# Fitting a nanobody to the RimM PRC barrel

The binder covers a patch of largely hydrophobic strands, edged by loops and charged side chains, on the PRC barrel domain of ribosome maturation factor RimM from Listeria monocytogenes serotype 4b. It is a 118-residue nanobody that meets this surface with its framework and all three binding loops, CDR1 to CDR3.

Target sequence: ENEFYFHEIIGCIVVTTDGEELGEITEILTPGANDVWVVKGSDKKEKLIPYIADVVKEININDKKITIEVMEGL

Starting binder: QVQLVEYGGGSVQAGGYLRLSCVASGSLSNLLLVGWYRQAPGKERELVASILSDGSTSYADSVKGRFTISRDNAKNTVYLQMNSLKPEDTAVYYCAAVDRYNLLKNYWGQGTQVTVSS

Structure prediction before any mutation:
Amino acid sequence: ENEFYFHEIIGCIVVTTDGEELGEITEILTPGANDVWVVKGSDKKEKLIPYIADVVKEININDKKITIEVMEGL
Amino acid sequence: QVQLVEYGGGSVQAGGYLRLSCVASGSLSNLLLVGWYRQAPGKERELVASILSDGSTSYADSVKGRFTISRDNAKNTVYLQMNSLKPEDTAVYYCAAVDRYNLLKNYWGQGTQVTVSS
């Protein structure tokens, strides 16, 4: 991979702010301001996670861990 | 539970245009993101355009300037206007959405074939 940001994100484990582990980022769709990350969990189901500030709360490249907020009922 | 259905696919010559429609079974205000994805045989899928609940849009570099995503909230419909079509745009196009109130819920349409002949 040639993009610094791209290869650092693939493989990160996504957890929610309430502690649920969703899985590993396997794919990034559409580079740019509204990228969508594809997260695949142990059940092999894919989840589409929009890369926007209301959703992605922390990116820790060193720990390969990304924290998202799942906002139900907004 | 939201259902998405795509319409408007078909065959056209290079340089032509098509407009795809993604009709949702419920209000678009309940969706955080609606996107158009495409996949050609043997290729990785690509998110070509998206529109967020606040109306902001994003495009893949491969379609920027040629494709326009828009929505009509009264019709619960998201459109993809595809201009200056190229054979490389040939793919099955899917509409997919992320629920605004549960980001773990995603909805996918069945797909519609777009074929661009040279």

Every structure and every change in binding here is computed, not measured. Numbering runs sequentially along each chain rather than by an antibody scheme, and residues belong to the binder unless marked as the target's. Each mutant is built from and compared with the incumbent, the best design so far.

## L33->I and L104->Y

Problem: Would L33->I with L104->Y be worth keeping?

Solution: No, predicted binding declines. In the incumbent, L33 in CDR1 rests on target P50, and L104 in CDR3 lies against target L22 and V70. The mutant cannot be placed reliably, so its contacts offer no explanation.

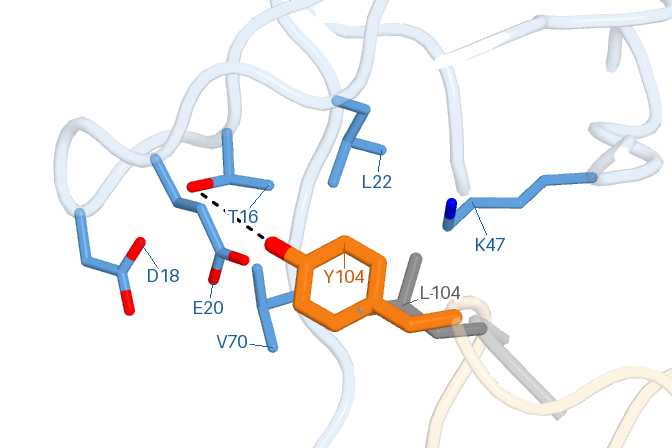
L104->Y near target L22, K47 and V70, with the old side chain gray, the new one orange and the target's residues blue. Throughout, dashed lines are the polar contacts of just the one model drawn; the text follows the consensus of the predictions, so the two can differ.

## T57->N, V98->F and L104->V

Problem: How does the mutant with T57->N, V98->F and L104->V compare with the incumbent?

Solution: It falls short in predicted affinity. T57 in CDR2 has no steady partner, while V98 in CDR3 meets target L48 and P50. The new arrangement is uncertain, but phenylalanine may crowd that strand, and V104 may be too short for target L22 and V70.

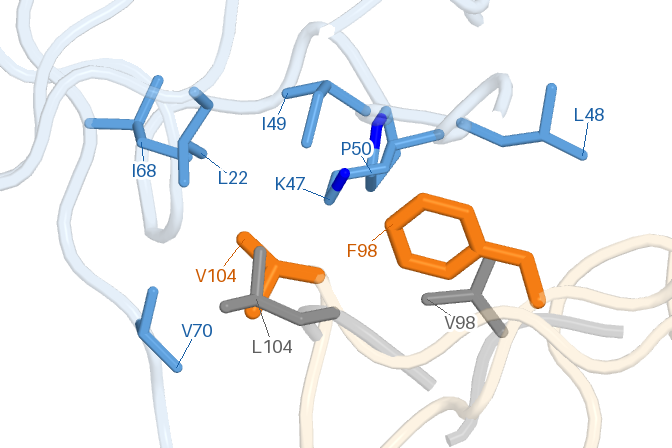
L104->V and V98->F beside target L22, L48, P50 and V70.

## L33->I

Problem: Does L33->I alone enhance binding?

Solution: No, it reduces predicted binding. Leucine's contact with target P50 gives way to an unsettled model of the complex. Isoleucine is similarly hydrophobic but branches nearer the backbone, a shape that may fit poorly among these particular neighbours.

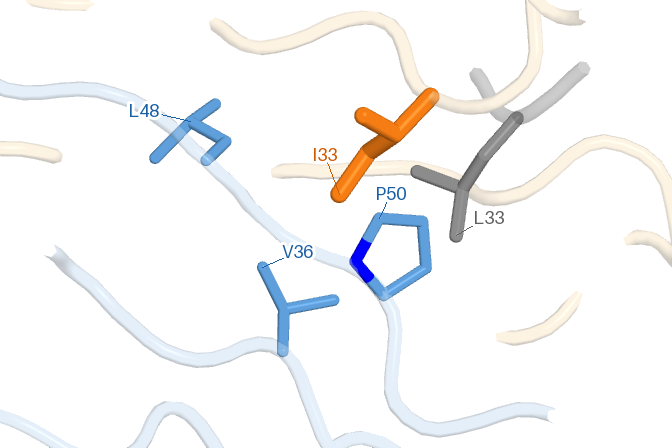
L33->I with target V36, L48 and P50.

## S50->A and N106->E

Problem: What do S50->A and N106->E do to affinity?

Solution: They lower the computed affinity. S50 in CDR2 grazes target N34, while N106 in CDR3 leans on target L48 and hydrogen-bonds to its backbone. No dependable placement emerges. Glutamate lacks asparagine's hydrogen-bond donor, a possible cause, though neither mutation is tested alone.

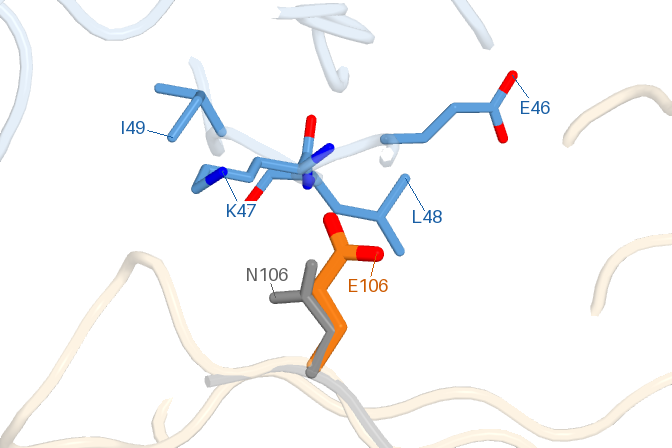
N106->E overlaid on the earlier design's pose, near target K47 and L48.

## S56->P

Problem: Does S56->P do anything to binding at all?

Solution: Yes, it strengthens predicted binding, and this mutant becomes the incumbent. Serine and proline alike only brush target N34. Nearby in CDR2, however, L52 gains contact with target I52, and S58 gains a hydrogen bond to the backbone of target N34. Proline restricts its own backbone and may hold the loop in a useful shape.

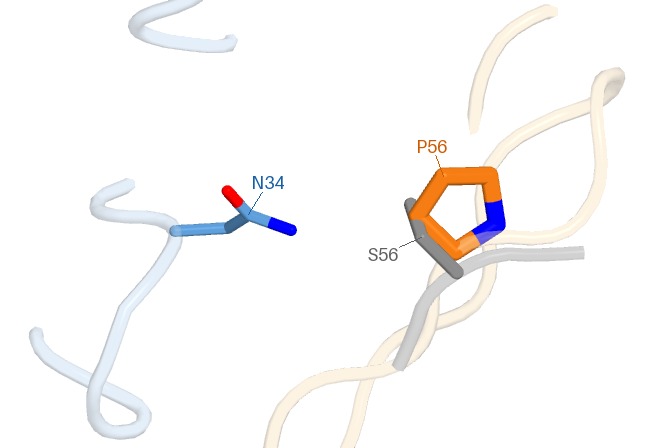
S56->P beside target N34.

## S58->G

Problem: Is binding increased, decreased or unchanged by S58->G?

Solution: About unchanged in the prediction, so the incumbent stays. S58 touches target P31 and hydrogen-bonds to both backbone and side chain of target N34, whereas glycine merely skims that loop. New hydrogen bonds to target N34 from S50 and the backbone of P56 may compensate.

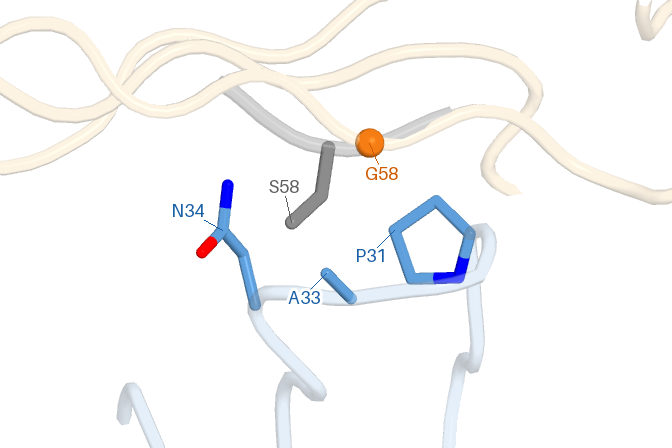
S58->G with target P31, A33 and N34.

## L33->I, V98->A and N106->Q

Problem: If L33->I, V98->A and N106->Q were adopted together, would they be worth keeping?

Solution: Yes, predicted binding improves, and all three pass to the new incumbent. The binder shifts. I33 reaches target V36 and L48 as well as P50, while A98 gives up valine's contact with target P50 and only grazes target L48. Q106 keeps the contact with target K47 and the backbone hydrogen bond to target L48, though it no longer lies against that leucine.

L32 moves from target I52 to P50, Y37 moves from target L29 to V38 and E46, and R45 loses its salt bridge to target E27. Since L33->I alone is unfavorable, it seems to need its companions; perhaps the smaller A98 makes room for it.

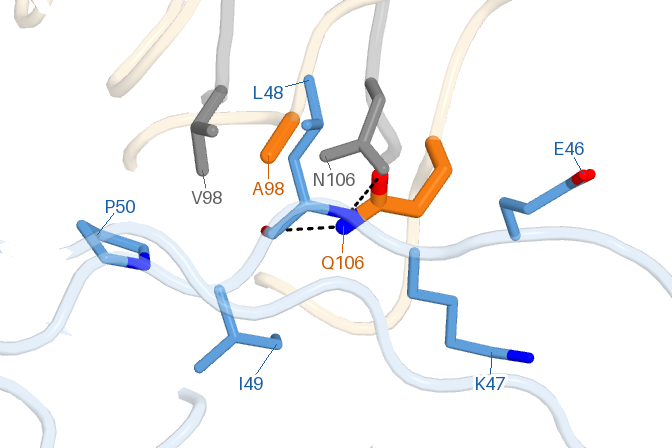
N106->Q and V98->A along target K47, L48 and P50.

## L52->F

Problem: How does the L52->F mutant compare with the incumbent in affinity?

Solution: It is predicted to fall far short. L52 now sits against target N34 and P50, and with phenylalanine the binder finds no convincing position. The rigid ring is probably too bulky for the space leucine fills.

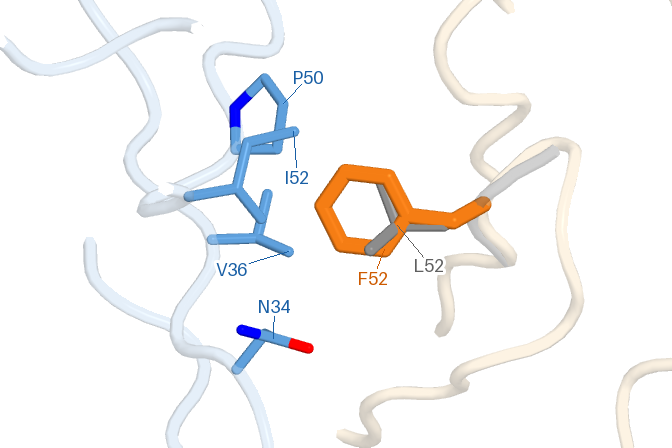
L52->F overlaid on the earlier design's pose, near target N34 and P50.

## Y101->F and N102->E

Problem: Do Y101->F and N102->E enhance binding?

Solution: No, they sharply reduce predicted binding. Both original CDR3 residues lightly touch target V70 and M71, and Y101 also brushes target E72 and L74. These faint contacts do not explain so large a loss, and the mutant's placement is unclear. Added negative charge near target E72 is one possibility.

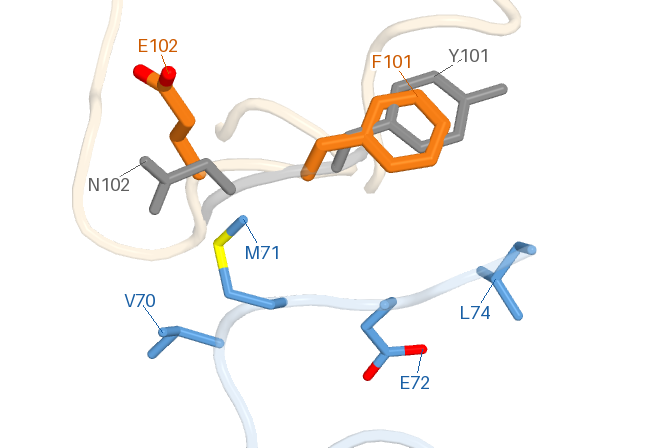
Y101->F and N102->E overlaid on the earlier design's pose, by target V70, M71 and E72.

## L32->R, S58->L and A97->M

Problem: What happens to affinity with L32->R, S58->L and A97->M?

Solution: Computed affinity drops steeply. L32 covers target P50, S58 meets target L29, P31 and the N34 backbone, and A97 skims target L48. The new contacts cannot be trusted. Charge on a hydrophobic patch, a lost hydrogen bond or added bulk could each contribute.

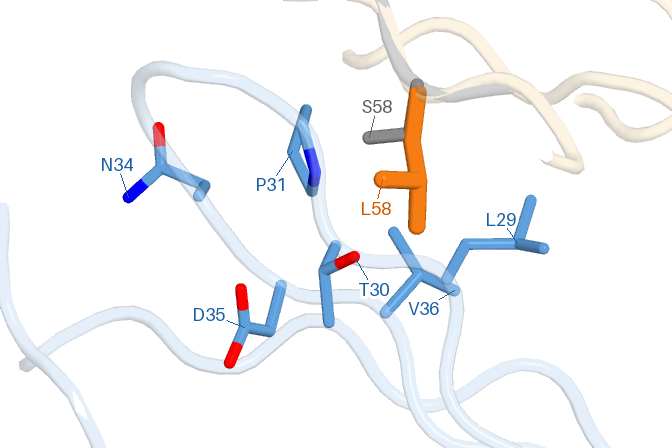
S58->L overlaid on the earlier design's pose, near target L29, P31 and N34.

## I33->L

Problem: Does the reversal I33->L affect binding at all?

Solution: Yes, it greatly weakens predicted binding. I33 nestles against target V36, L48 and P50, whereas leucine leaves the complex poorly defined. The preference is the opposite of that in the starting design, suggesting that the shifted interface depends on isoleucine's shape.

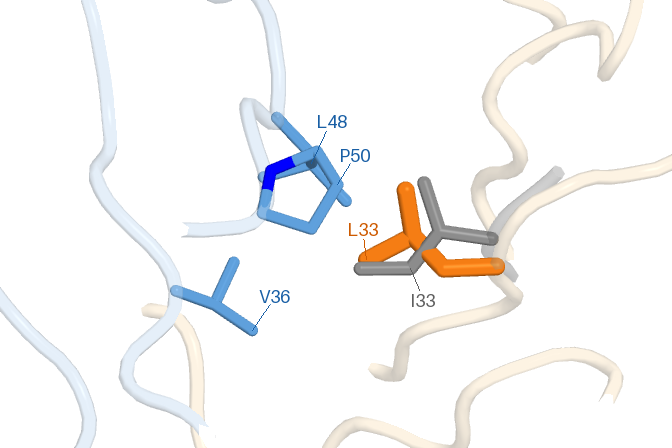
I33->L beside target V36, L48 and P50.

## I33->L and Q106->L

Problem: Is binding increased, decreased or unchanged by I33->L with Q106->L?

Solution: Greatly decreased, by prediction. Besides the change facing target V36, L48 and P50, the side chain of L106 cannot make glutamine's hydrogen bond to the target L48 backbone. No reliable complex results, but I33->L alone is already very costly, so the role of Q106->L stays open.

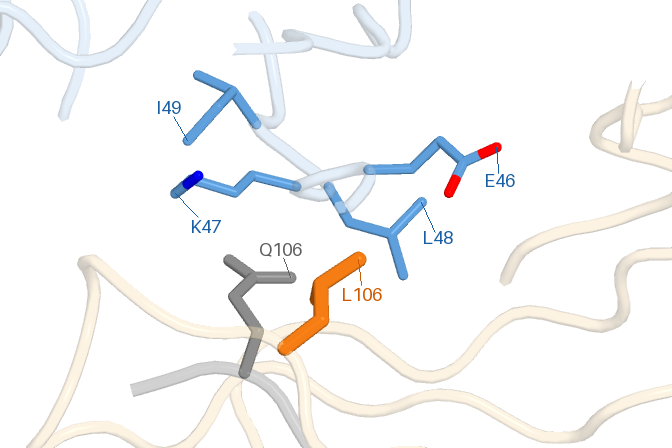
Q106->L overlaid on the earlier design's pose, by target K47 and L48.

## L32->A

Problem: Would L32->A be worth adopting?

Solution: No, predicted binding declines severely. L32 in CDR1 lies on the ring of target P50, and the alanine mutant has no well-defined position. A methyl group is probably too short to preserve this hydrophobic contact.

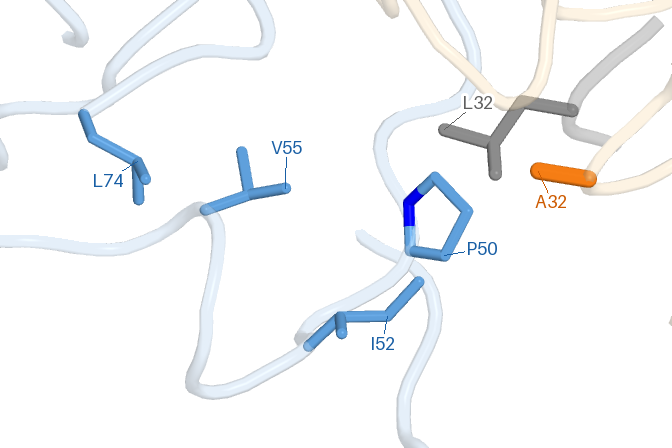
L32->A with target P50, I52 and V55.

## L52->F, S58->G and A98->V

Problem: How does the mutant carrying L52->F, S58->G and A98->V compare with the incumbent?

Solution: Its modelled affinity is far lower. In the incumbent, L52 and S58 both engage target N34, and A98 lies just within reach of target L48. What replaces these contacts is uncertain. L52->F could account for the loss by itself, so little is learned about the other mutations.

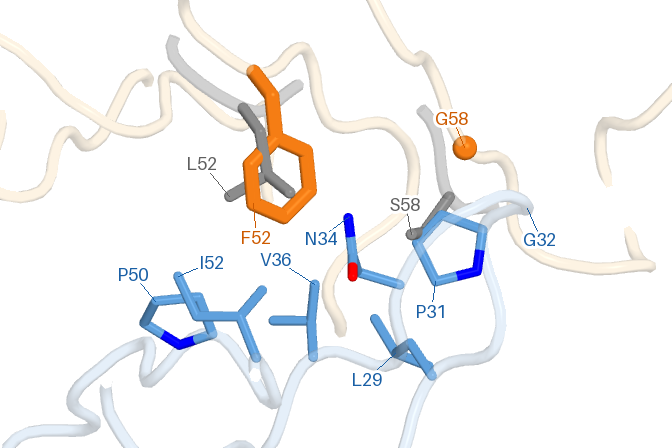
L52->F and S58->G near target P31, N34 and P50.

## I33->D and L103->W

Problem: Does I33->D with L103->W enhance binding?

Solution: No, predicted binding is much reduced. I33 faces the nonpolar target V36, L48 and P50, and L103 in CDR3 rests on target V55. The mutant's geometry is unresolved. Burying aspartate's charge is likely to be costly, and tryptophan may be too large for its site.

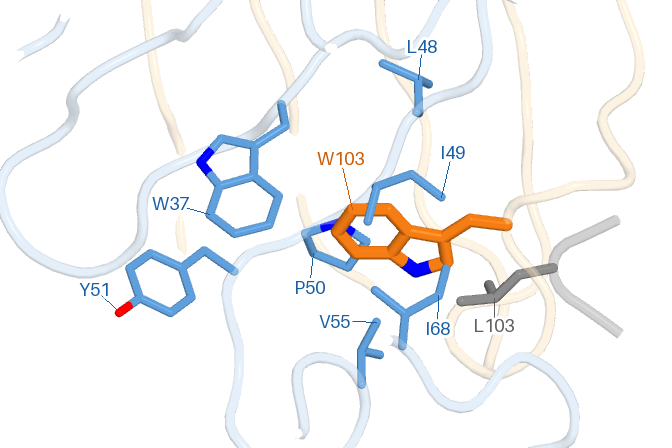
L103->W overlaid on the earlier design's pose, near target I49, P50 and V55.

## A96->V

Problem: What does A96->V do to affinity?

Solution: It lowers the predicted affinity. At the base of CDR3, valine presses on target L48, which alanine hardly reaches. Y101 gains contact with target E72 and Q106 with target L48, and binder E46 is no longer close to the like-charged target E27. However, I33 loses target P50 and W108 loses target E46, which may outweigh those gains.

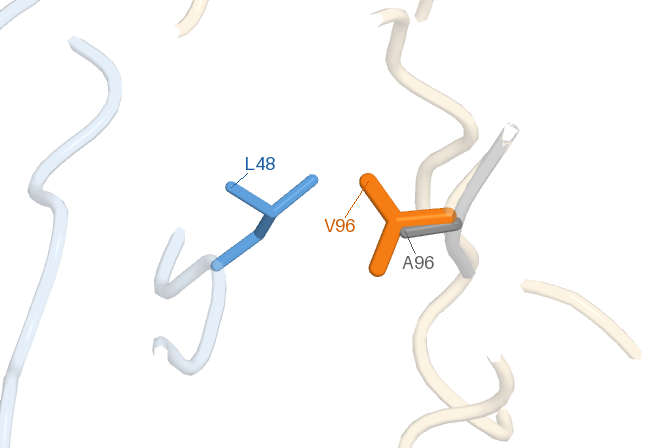
A96->V beside target L48.

## S29->L, L32->A and I33->L

Problem: Do S29->L, L32->A and I33->L make any difference to binding?

Solution: Yes, they weaken predicted binding drastically. S29 has no lasting target contact, but its CDR1 neighbours L32 and I33 both meet target P50. The mutant cannot be positioned with confidence. L32->A and I33->L are each very damaging alone, so S29->L need not be involved.

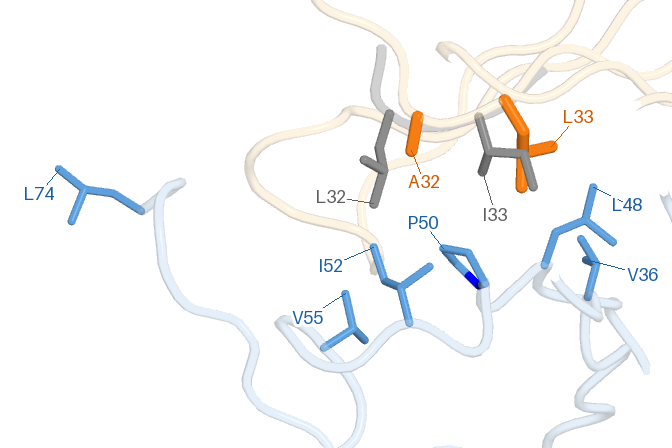
I33->L and L32->A with target V36, L48, P50 and I52.

## S58->G and Y59->T

Problem: Is binding increased, decreased or unchanged by S58->G with Y59->T?

Solution: Increased in the prediction, making this mutant the incumbent. G58 gives up serine's contact with target P31 and its hydrogen bond to target N34, and only grazes target L29. T59 brushes target L29, as tyrosine does, and also target P31.

These light CDR2 contacts do not explain the gain, but a new salt bridge from framework E44 to target K40 may contribute. S58->G alone is about neutral in an earlier incumbent, but neither mutation is isolated in this one.

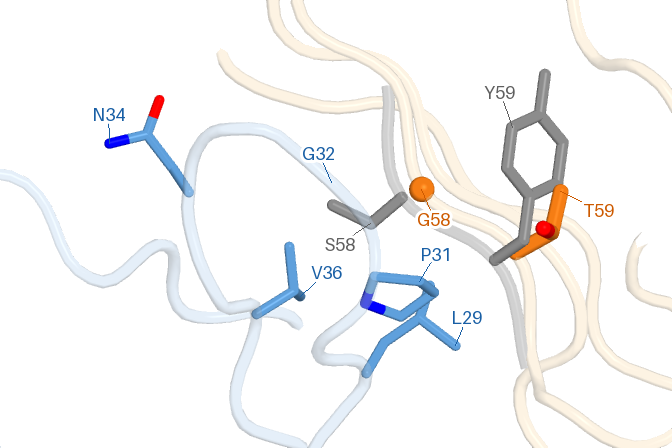
S58->G and Y59->T near target L29, P31 and N34.

## What this target wants from a binder

The best design overall carries L33->I, S56->P, S58->G, Y59->T, V98->A and N106->Q. It is predicted to bind far better than the starting design, with moderate confidence in the modelled interface.

Final binder: QVQLVEYGGGSVQAGGYLRLSCVASGSLSNLLIVGWYRQAPGKERELVASILSDGPTGTADSVKGRFTISRDNAKNTVYLQMNSLKPEDTAVYYCAAADRYNLLKQYWGQGTQVTVSS

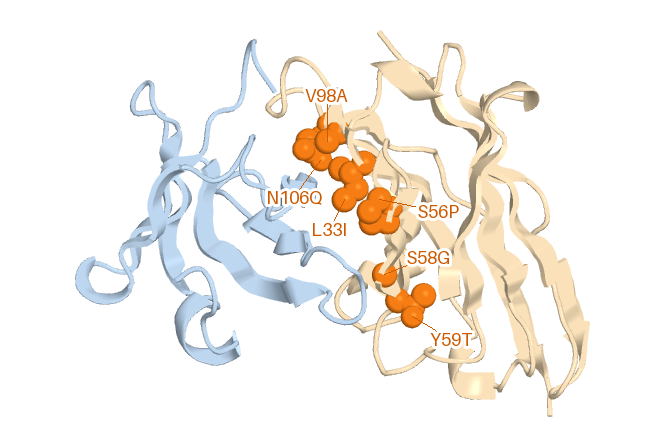
The whole final complex, with the target pale blue, the binder pale orange and side chains that differ from the start as orange spheres.

The predictions favor closely fitted aliphatic side chains over target V36, L48 and P50: leucine at binder positions 32 and 52, and isoleucine at 33 when accompanied by A98 and Q106. Alanine is preferred to valine at 96. In CDR2, proline at 56 and the G58 and T59 pair seem to help indirectly.

In CDR3, the favored model has leucines at 103 and 104 covering target L22, V55 and V70, an amide at 106 bonding to the target L48 backbone, and backbone hydrogen bonds from Y101 and L103 to target E72 and V70. Framework Y37 and L47 extend the cover over target V38 and L48, while E44 and R45 pair with the oppositely charged target K40 and E46, though no mutant tests these framework positions.

The predictions argue against shortening L32, putting an aromatic ring at 52, or restoring leucine at 33 once the binder has shifted. Less directly, because the evidence comes from combined mutations, they discourage charges at 32 and 33, acids at 102 and 106, and large rings at 98 and 103.